Designing a nanobody against SecB

An aspartate stood out on a strand of threonines and isoleucines in the target, the bacterial export chaperone SecB. Loops and hydrophobic helix side chains completed the site. All structures and binding effects described here came from computational prediction, and none was measured.

Target sequence: MNVIGFNFTKIEASRSQEFKPGFTITTDIEFTDVREHALDVLKDGQAMIVSFLYRINYKDKKKDIATVYFEGDITLSVSKEEAKDITKQWKKRKLPNSFKIPFFNLILKKCTPKALIIEEDIGIPNHLPLPKIGPGQAPQEDEE

Starting nanobody: EVQLVESGGGLVQAGGSLRLSCVASGIPLNPYPQAWYRQPPGNERDWVATIYPNGTDYADSVKGRFTVSRDNAKNTLYLQMNSLEPEDTATYYCWDKLLKIWGQGTLVTVSS

Computed backbone of the complex, before any changes:
Amino acid sequence: MNVIGFNFTKIEASRSQEFKPGFTITTDIEFTDVREHALDVLKDGQAMIVSFLYRINYKDKKKDIATVYFEGDITLSVSKEEAKDITKQWKKRKLPNSFKIPFFNLILKKCTPKALIIEEDIGIPNHLPLPKIGPGQAPQEDEE
Amino acid sequence: EVQLVESGGGLVQAGGSLRLSCVASGIPLNPYPQAWYRQPPGNERDWVATIYPNGTDYADSVKGRFTVSRDNAKNTLYLQMNSLEPEDTATYYCWDKLLKIWGQGTLVTVSS
């Protein structure tokens, strides 16, 4: 399988005016659609599109106080056998396990830098811990 | 392969302590949320605790007794269980929320 395209189709972010410490952060990735792409790229292969969403939620207790949200499409060139397996599994709203990790890594690679920029733009804490400079210490033991 | 492997279960006396580990391979645990769940014999899987990049949350039944933590250098999630009760007897599973994968579980038996 070869990835031949990646396109954002929606970029959206919001924050509450009452942004306070004590929130939790979650990152979610979901695959939302799989379809054949009518491209005459190769006679022995099939072009396919896998749509995804990427969402970072900042929650105070149960209330959303900030969100960063992307939608996008991954365009693939696969064998006709791979295309049949993908289509079969998508009828059950699944993807072959061999595709999940490459897709998650690609989505993270493309979405993470953009999310960090947007978080700075709207004045919310980064969803990733960034390196800090501080007093040097030996590596911490497990919490007890 | 991406896997979560729990360990540290076993037989323990009531009032005792046990530390469970969940070692991740093929994906970094930080900064994504992970959780511990448990399945008592003959019952459904119950949520125990969740660790977030910037905090933790616990089921009421385990607050003050259990502590979830993460060692990023070892890519390992922990559950420290103190003051164990027979009701804590269950198979304990770790769960990665991003990838939506479970470990195979580790059995904890608390005898009275």

Numbering ran sequentially along each chain, without an antibody scheme. The nanobody's three binding loops, CDR1 to CDR3, met the target's strand from Thr24 to Ile29. Below, mutated residues belong to the binder and their contact partners to the target. Each variant was made from, and compared with, the best design so far.

The first mutation was Tyr52 to Ser in CDR2, where the ring had rested on Thr24 and Thr26. The resulting nanobody was predicted to be a far looser binder. No reliable pose emerged, probably because serine could not replace the ring's broad surface.

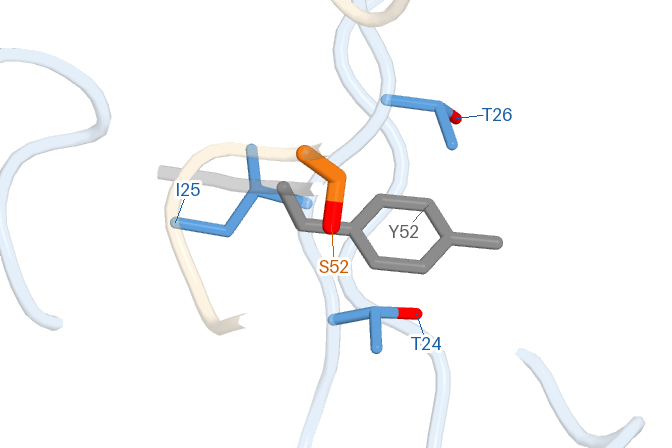
Tyr52 to Ser near Thr24, Ile25 and Thr26, with the old side chain gray, the new one orange and target residues blue. The close-ups each come from a single predicted structure, whose polar contacts are dashed; a bond that most other predictions lack is treated as absent in the text.

Tyr32 to His in CDR1 came with Leu99 to Ser in CDR3. The tyrosine had touched Thr27 and Leu108, and the leucine Ile101 and Phe104. Predicted binding was severely impaired, and the pose was uncertain. Both mutations put polar groups against hydrophobic partners, so either could have been responsible.

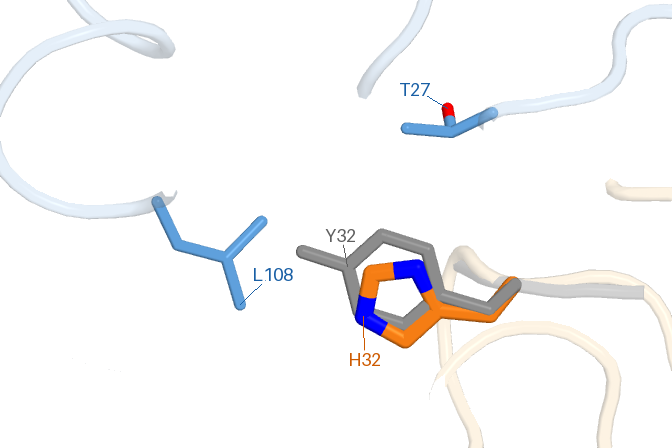
Tyr32 to His, laid onto the earlier pose, near Thr27 and Leu108.

Next came Asn30 to Gly in CDR1 and Lys97 to Arg in CDR3. The asparagine had grazed Pro129, while the lysine lay on Thr26 and formed a salt bridge with Asp28. Carrying both, the binder was expected to attach more firmly, and both were kept. Gly30 had no lasting contact, and Arg97 retained the lysine's partners. Arginine's broad charged group may have suited the aspartate, or glycine may have relaxed the loop.

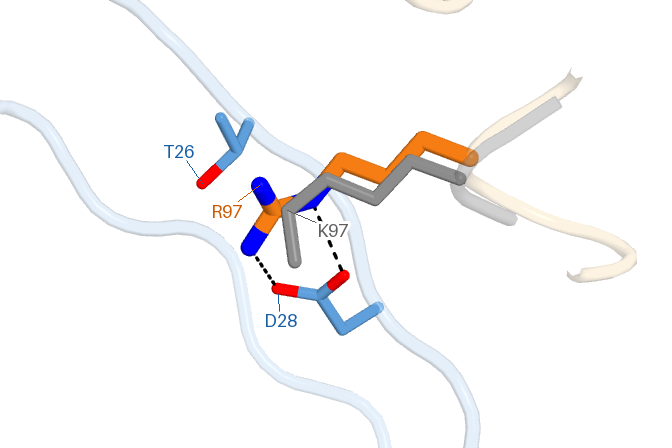
Lys97 to Arg beside Thr26 and Asp28.

Gly55 to Glu added a side chain at a CDR2 position with no steady contact. The variant looked like a better binder in the prediction and was carried forward. Glu55 reached Gly22, while the binder's Tyr32 left Leu108. These small changes did not clearly explain the gain.

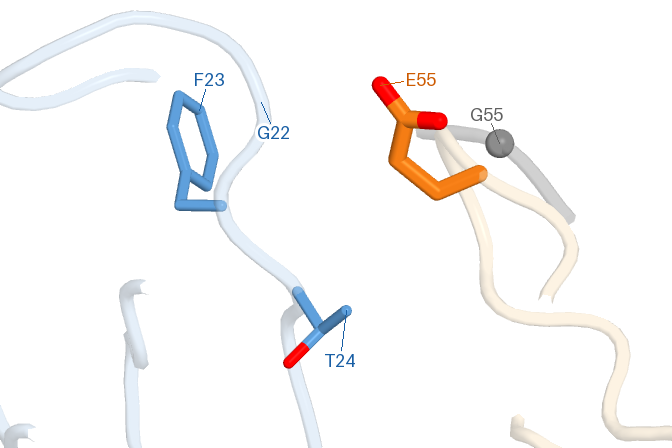
Gly55 to Glu near Gly22, Phe23 and Thr24.

Tyr32 to Phe and Pro33 to Ala altered CDR1, where the tyrosine now touched Thr27 and Leu128 and the proline touched Thr26. The pair improved computed binding and joined the best design so far. In a shifted pose, Phe32 lay against Thr27 and Leu108, Ala33 had no steady partner, and the binder's Pro31 left Pro129. A ring without a hydroxyl may have suited Leu108, though removing the proline could also have helped.

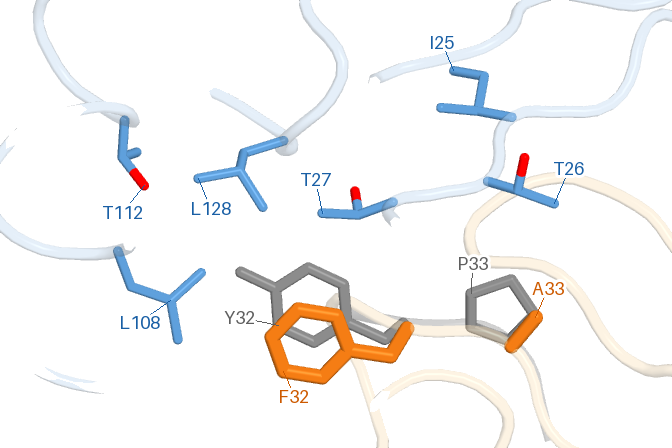
Tyr32 to Phe and Pro33 to Ala near Thr26, Thr27, Leu108 and Leu128.

Asn54 to Val in CDR2 was paired with Arg97 to Gln. The asparagine had hydrogen-bonded to the Phe23 backbone and touched Ile25, and the arginine had met Thr26 and Asp28. The result was a much looser binder in the model. The pose moved, Val54 kept only Ile25, and Gln97 hydrogen-bonded to Asp28. Losing the backbone bond, the charge pair or both probably accounted for it.

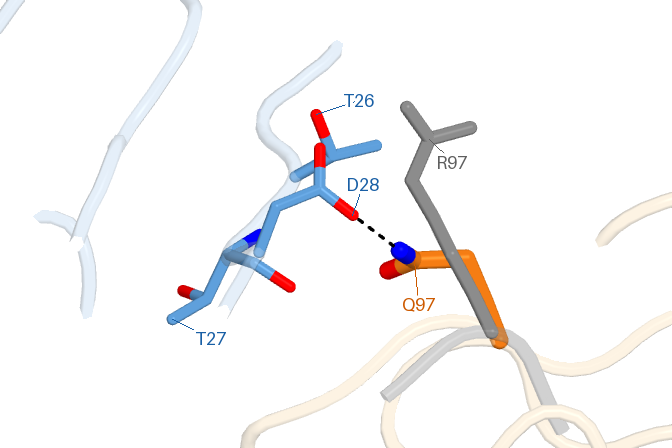
Arg97 to Gln beside Thr26, Thr27 and Asp28.

Pro53 to Thr and Asn54 to Lys replaced a proline that brushed Ile25 and the asparagine bonded to Phe23. Predicted binding was impaired. In an altered pose, Thr53 skimmed Ile25, His127 and Glu141, while Lys54 found no steady partner. The lost hydrogen bond or a floppier loop may have been the cost.

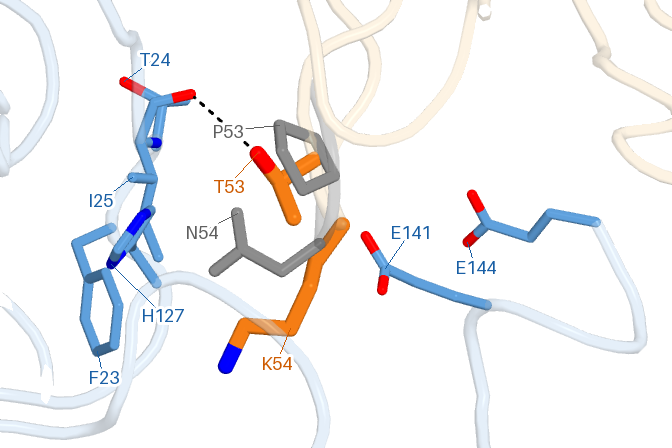
Pro53 to Thr and Asn54 to Lys near Phe23, Ile25, His127 and Glu141.

Arg97 to Tyr and Leu99 to Met changed the CDR3 residues facing Asp28 and Phe104, respectively. With them, the binder was expected to attach far less firmly. The pose shifted, and Met99 still touched Phe104, but Tyr97 held nothing consistently. The missing salt bridge was the likelier cause.

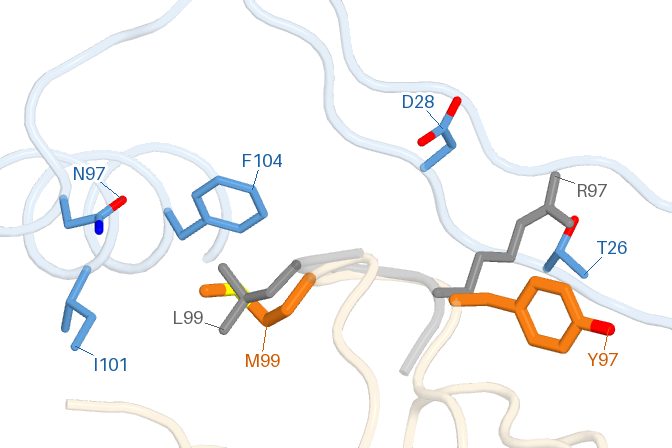
Arg97 to Tyr and Leu99 to Met near Thr26, Asp28, Ile101 and Phe104.

Glu55 to Gln and Arg97 to Leu removed charges from the residues contacting Gly22 and, at position 97, Thr26 and Asp28. This looked like a much worse binder in the prediction. Gln55 moved to Thr24 in a changed pose, and Leu97 lost contact. The binder's Leu98 now touched Asp28 and its Lys100 formed a salt bridge there, which apparently did not compensate.

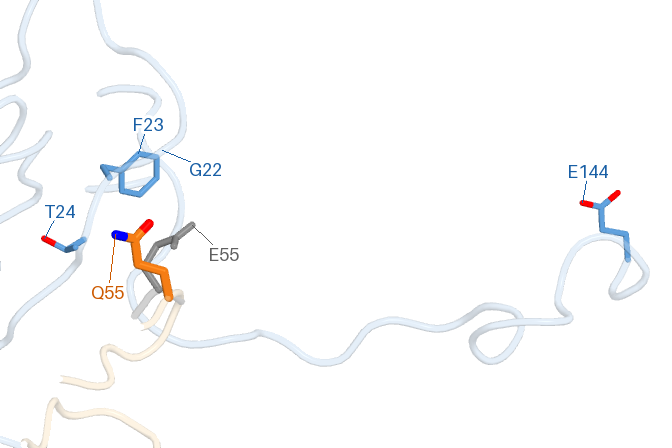
Glu55 to Gln near Gly22, Phe23 and Thr24.

Tyr52 to Phe and Leu99 to Val trimmed the residue on Thr24 and Thr26 and the one on Phe104. They weakened computed binding. Both new residues kept those partners, but the binder's Leu98 left Phe104 and gained Asp28, and its Lys100 bonded to the Ile29 backbone. Either the missing hydroxyl or poorer cover of Phe104 could have mattered.

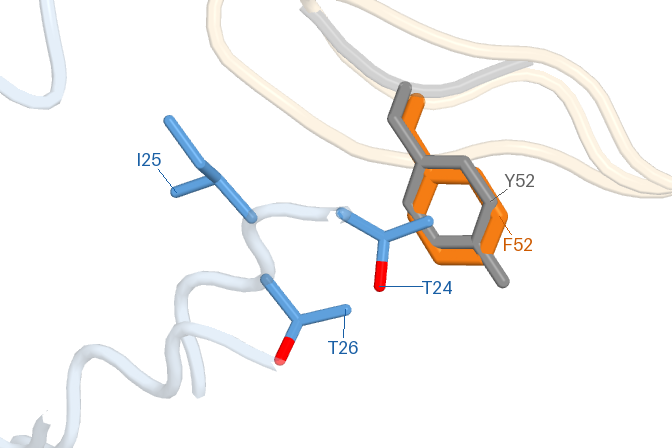
Tyr52 to Phe beside Thr24, Ile25 and Thr26.

Tyr52 to Arg, alone, replaced the ring lying on Thr24 and Thr26. The result was predicted to be a far looser binder. Arg52 touched Thr24 and hydrogen-bonded to Thr26, while the binder's Asn54 bonded to the Ile25 backbone and its Glu55 traded Gly22 for Thr24. Extra hydrogen bonds seemed a poor substitute for the ring's packing.

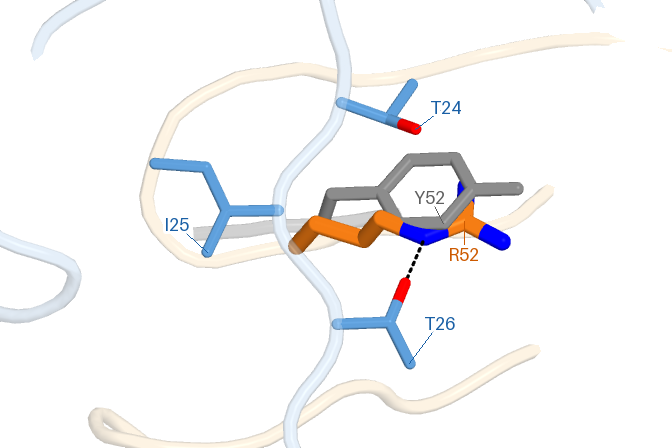
Tyr52 to Arg beside Thr24, Ile25 and Thr26.

Leu98 to Asn changed a CDR3 residue nestled against Ile29 and Phe104. Modelled binding was badly impaired. Asn98 hydrogen-bonded to the Ile29 backbone, and the pose shifted, rearranging CDR1 and CDR2 contacts. An amide of similar size evidently could not supply the leucine's hydrophobic packing.

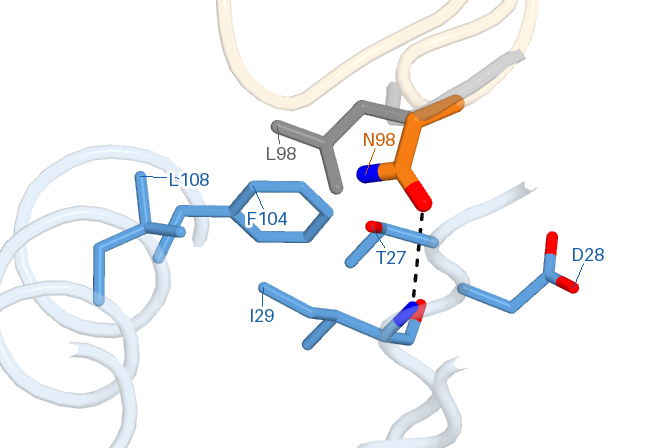
Leu98 to Asn near Ile29, Phe104 and Leu108.

Tyr52 to His and Leu98 to Met altered both the ring on Thr24 and Thr26 and the leucine on Ile29 and Phe104. The binder was expected to attach much less firmly. His52 touched Thr24 and hydrogen-bonded to Thr26 and the Ile25 backbone, and Met98 added Thr27 to the leucine's partners. However, the binder's Phe32 lost Thr27 and its Glu55 lost Gly22. Either new shape may have fitted poorly.

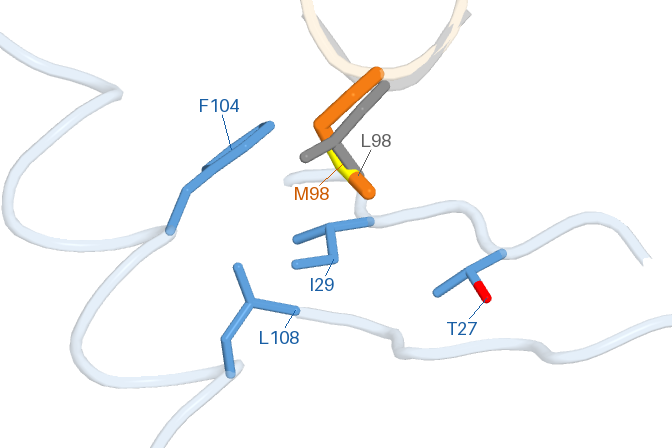
Leu98 to Met near Thr27, Ile29 and Phe104.

Arg97 to Lys and Leu98 to Val shortened the residue on Thr26 and Asp28 and its neighbor on Ile29 and Phe104. The variant looked far worse in predicted binding. Lys97 preserved the arginine's contacts, whereas Val98 reached only Ile29. That pointed toward the loss of Phe104, though lysine may have contributed.

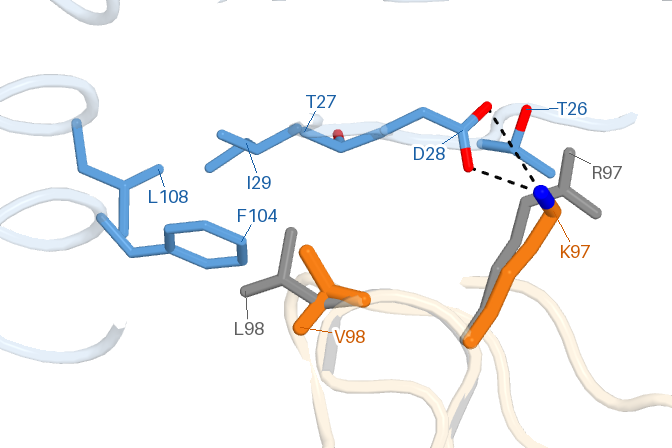
Arg97 to Lys and Leu98 to Val near Thr26, Asp28, Ile29 and Phe104.

Glu55 to Gly reversed an earlier mutation, removing the side chain that touched Gly22. It hardly moved predicted binding, and Glu55 stayed. Gly55 had no steady contact, but the pose shifted and the binder's Asn54 bonded to the Ile25 backbone. The glutamate therefore seemed dispensable in this background, despite its earlier benefit.

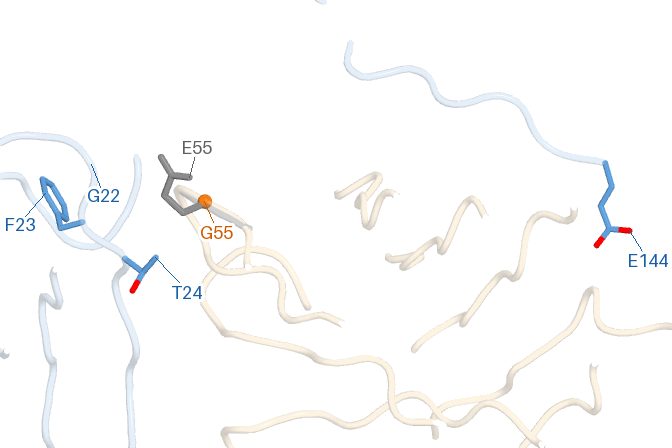
Glu55 to Gly near Gly22, Phe23 and Thr24.

Pro53 to Gln replaced the proline that only grazed Ile25. The resulting binder was computed to be much looser. Gln53 met Pro129 in a shifted pose, and the binder's Tyr52 left Thr24 for Ile25 and the His127 backbone. Its Phe32 and Glu55 also lost partners. The proline had probably served by shaping CDR2.

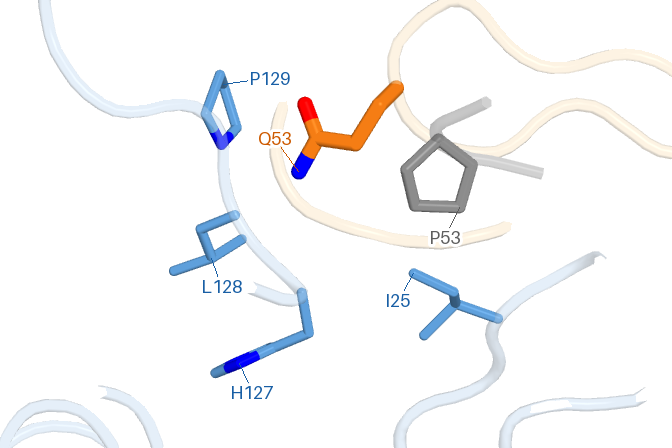
Pro53 to Gln near Ile25, His127, Leu128 and Pro129.

Tyr52 to Leu put an aliphatic side chain in place of the ring on Thr24 and Thr26. Predicted binding was greatly impaired. The pose changed, Leu52 touched only Thr24, and the binder's Glu55 moved from Gly22 to Thr24. Hydrophobicity alone seemed insufficient without a ring spanning both threonines.

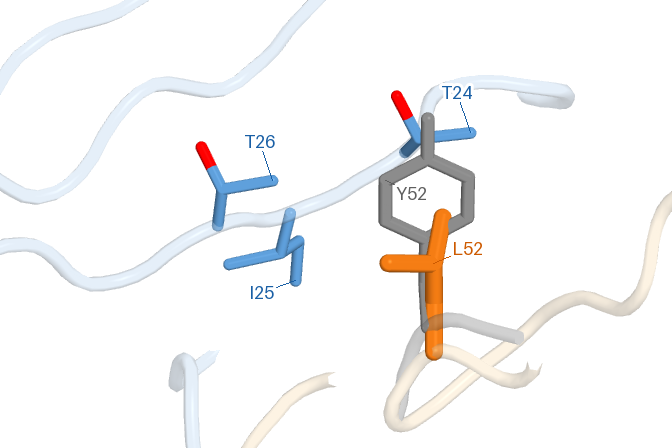
Tyr52 to Leu beside Thr24, Ile25 and Thr26.

The best design overall carried Asn30 to Gly, Tyr32 to Phe, Pro33 to Ala, Gly55 to Glu and Lys97 to Arg. It was predicted to bind far better than the starting nanobody, with a confidently modelled interface.

Final nanobody: EVQLVESGGGLVQAGGSLRLSCVASGIPLGPFAQAWYRQPPGNERDWVATIYPNETDYADSVKGRFTVSRDNAKNTLYLQMNSLEPEDTATYYCWDRLLKIWGQGTLVTVSS

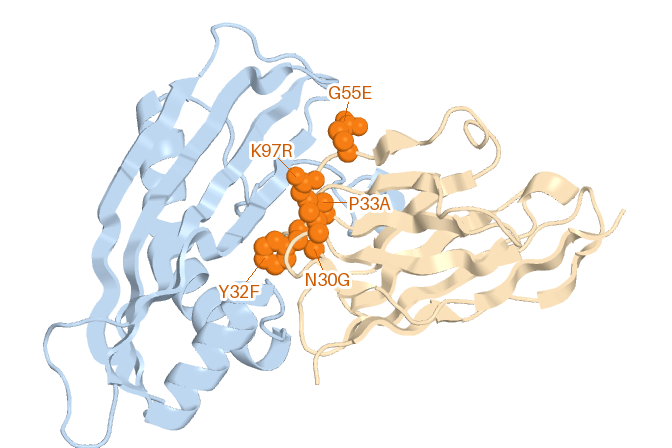
The final complex, with the target pale blue, the binder pale orange and side chains differing from the start as orange spheres.

The predictions favored a binder with tyrosine at position 52 across the target's Thr24 and Thr26, Pro53 to shape that loop, and leucine at 98 against the target's Ile29 and Phe104. From combined mutations, they more tentatively favored arginine at 97 for the target's Asp28, asparagine at 54 for its Phe23 backbone, phenylalanine at 32 for its Thr27 and Leu108, and leucine at 99 for its Phe104. Position 55 accepted glutamate or glycine. The predictions argued against removing the positive charge at 97, shortening the CDR3 leucines, or trading well-fitted packing for extra hydrogen bonds.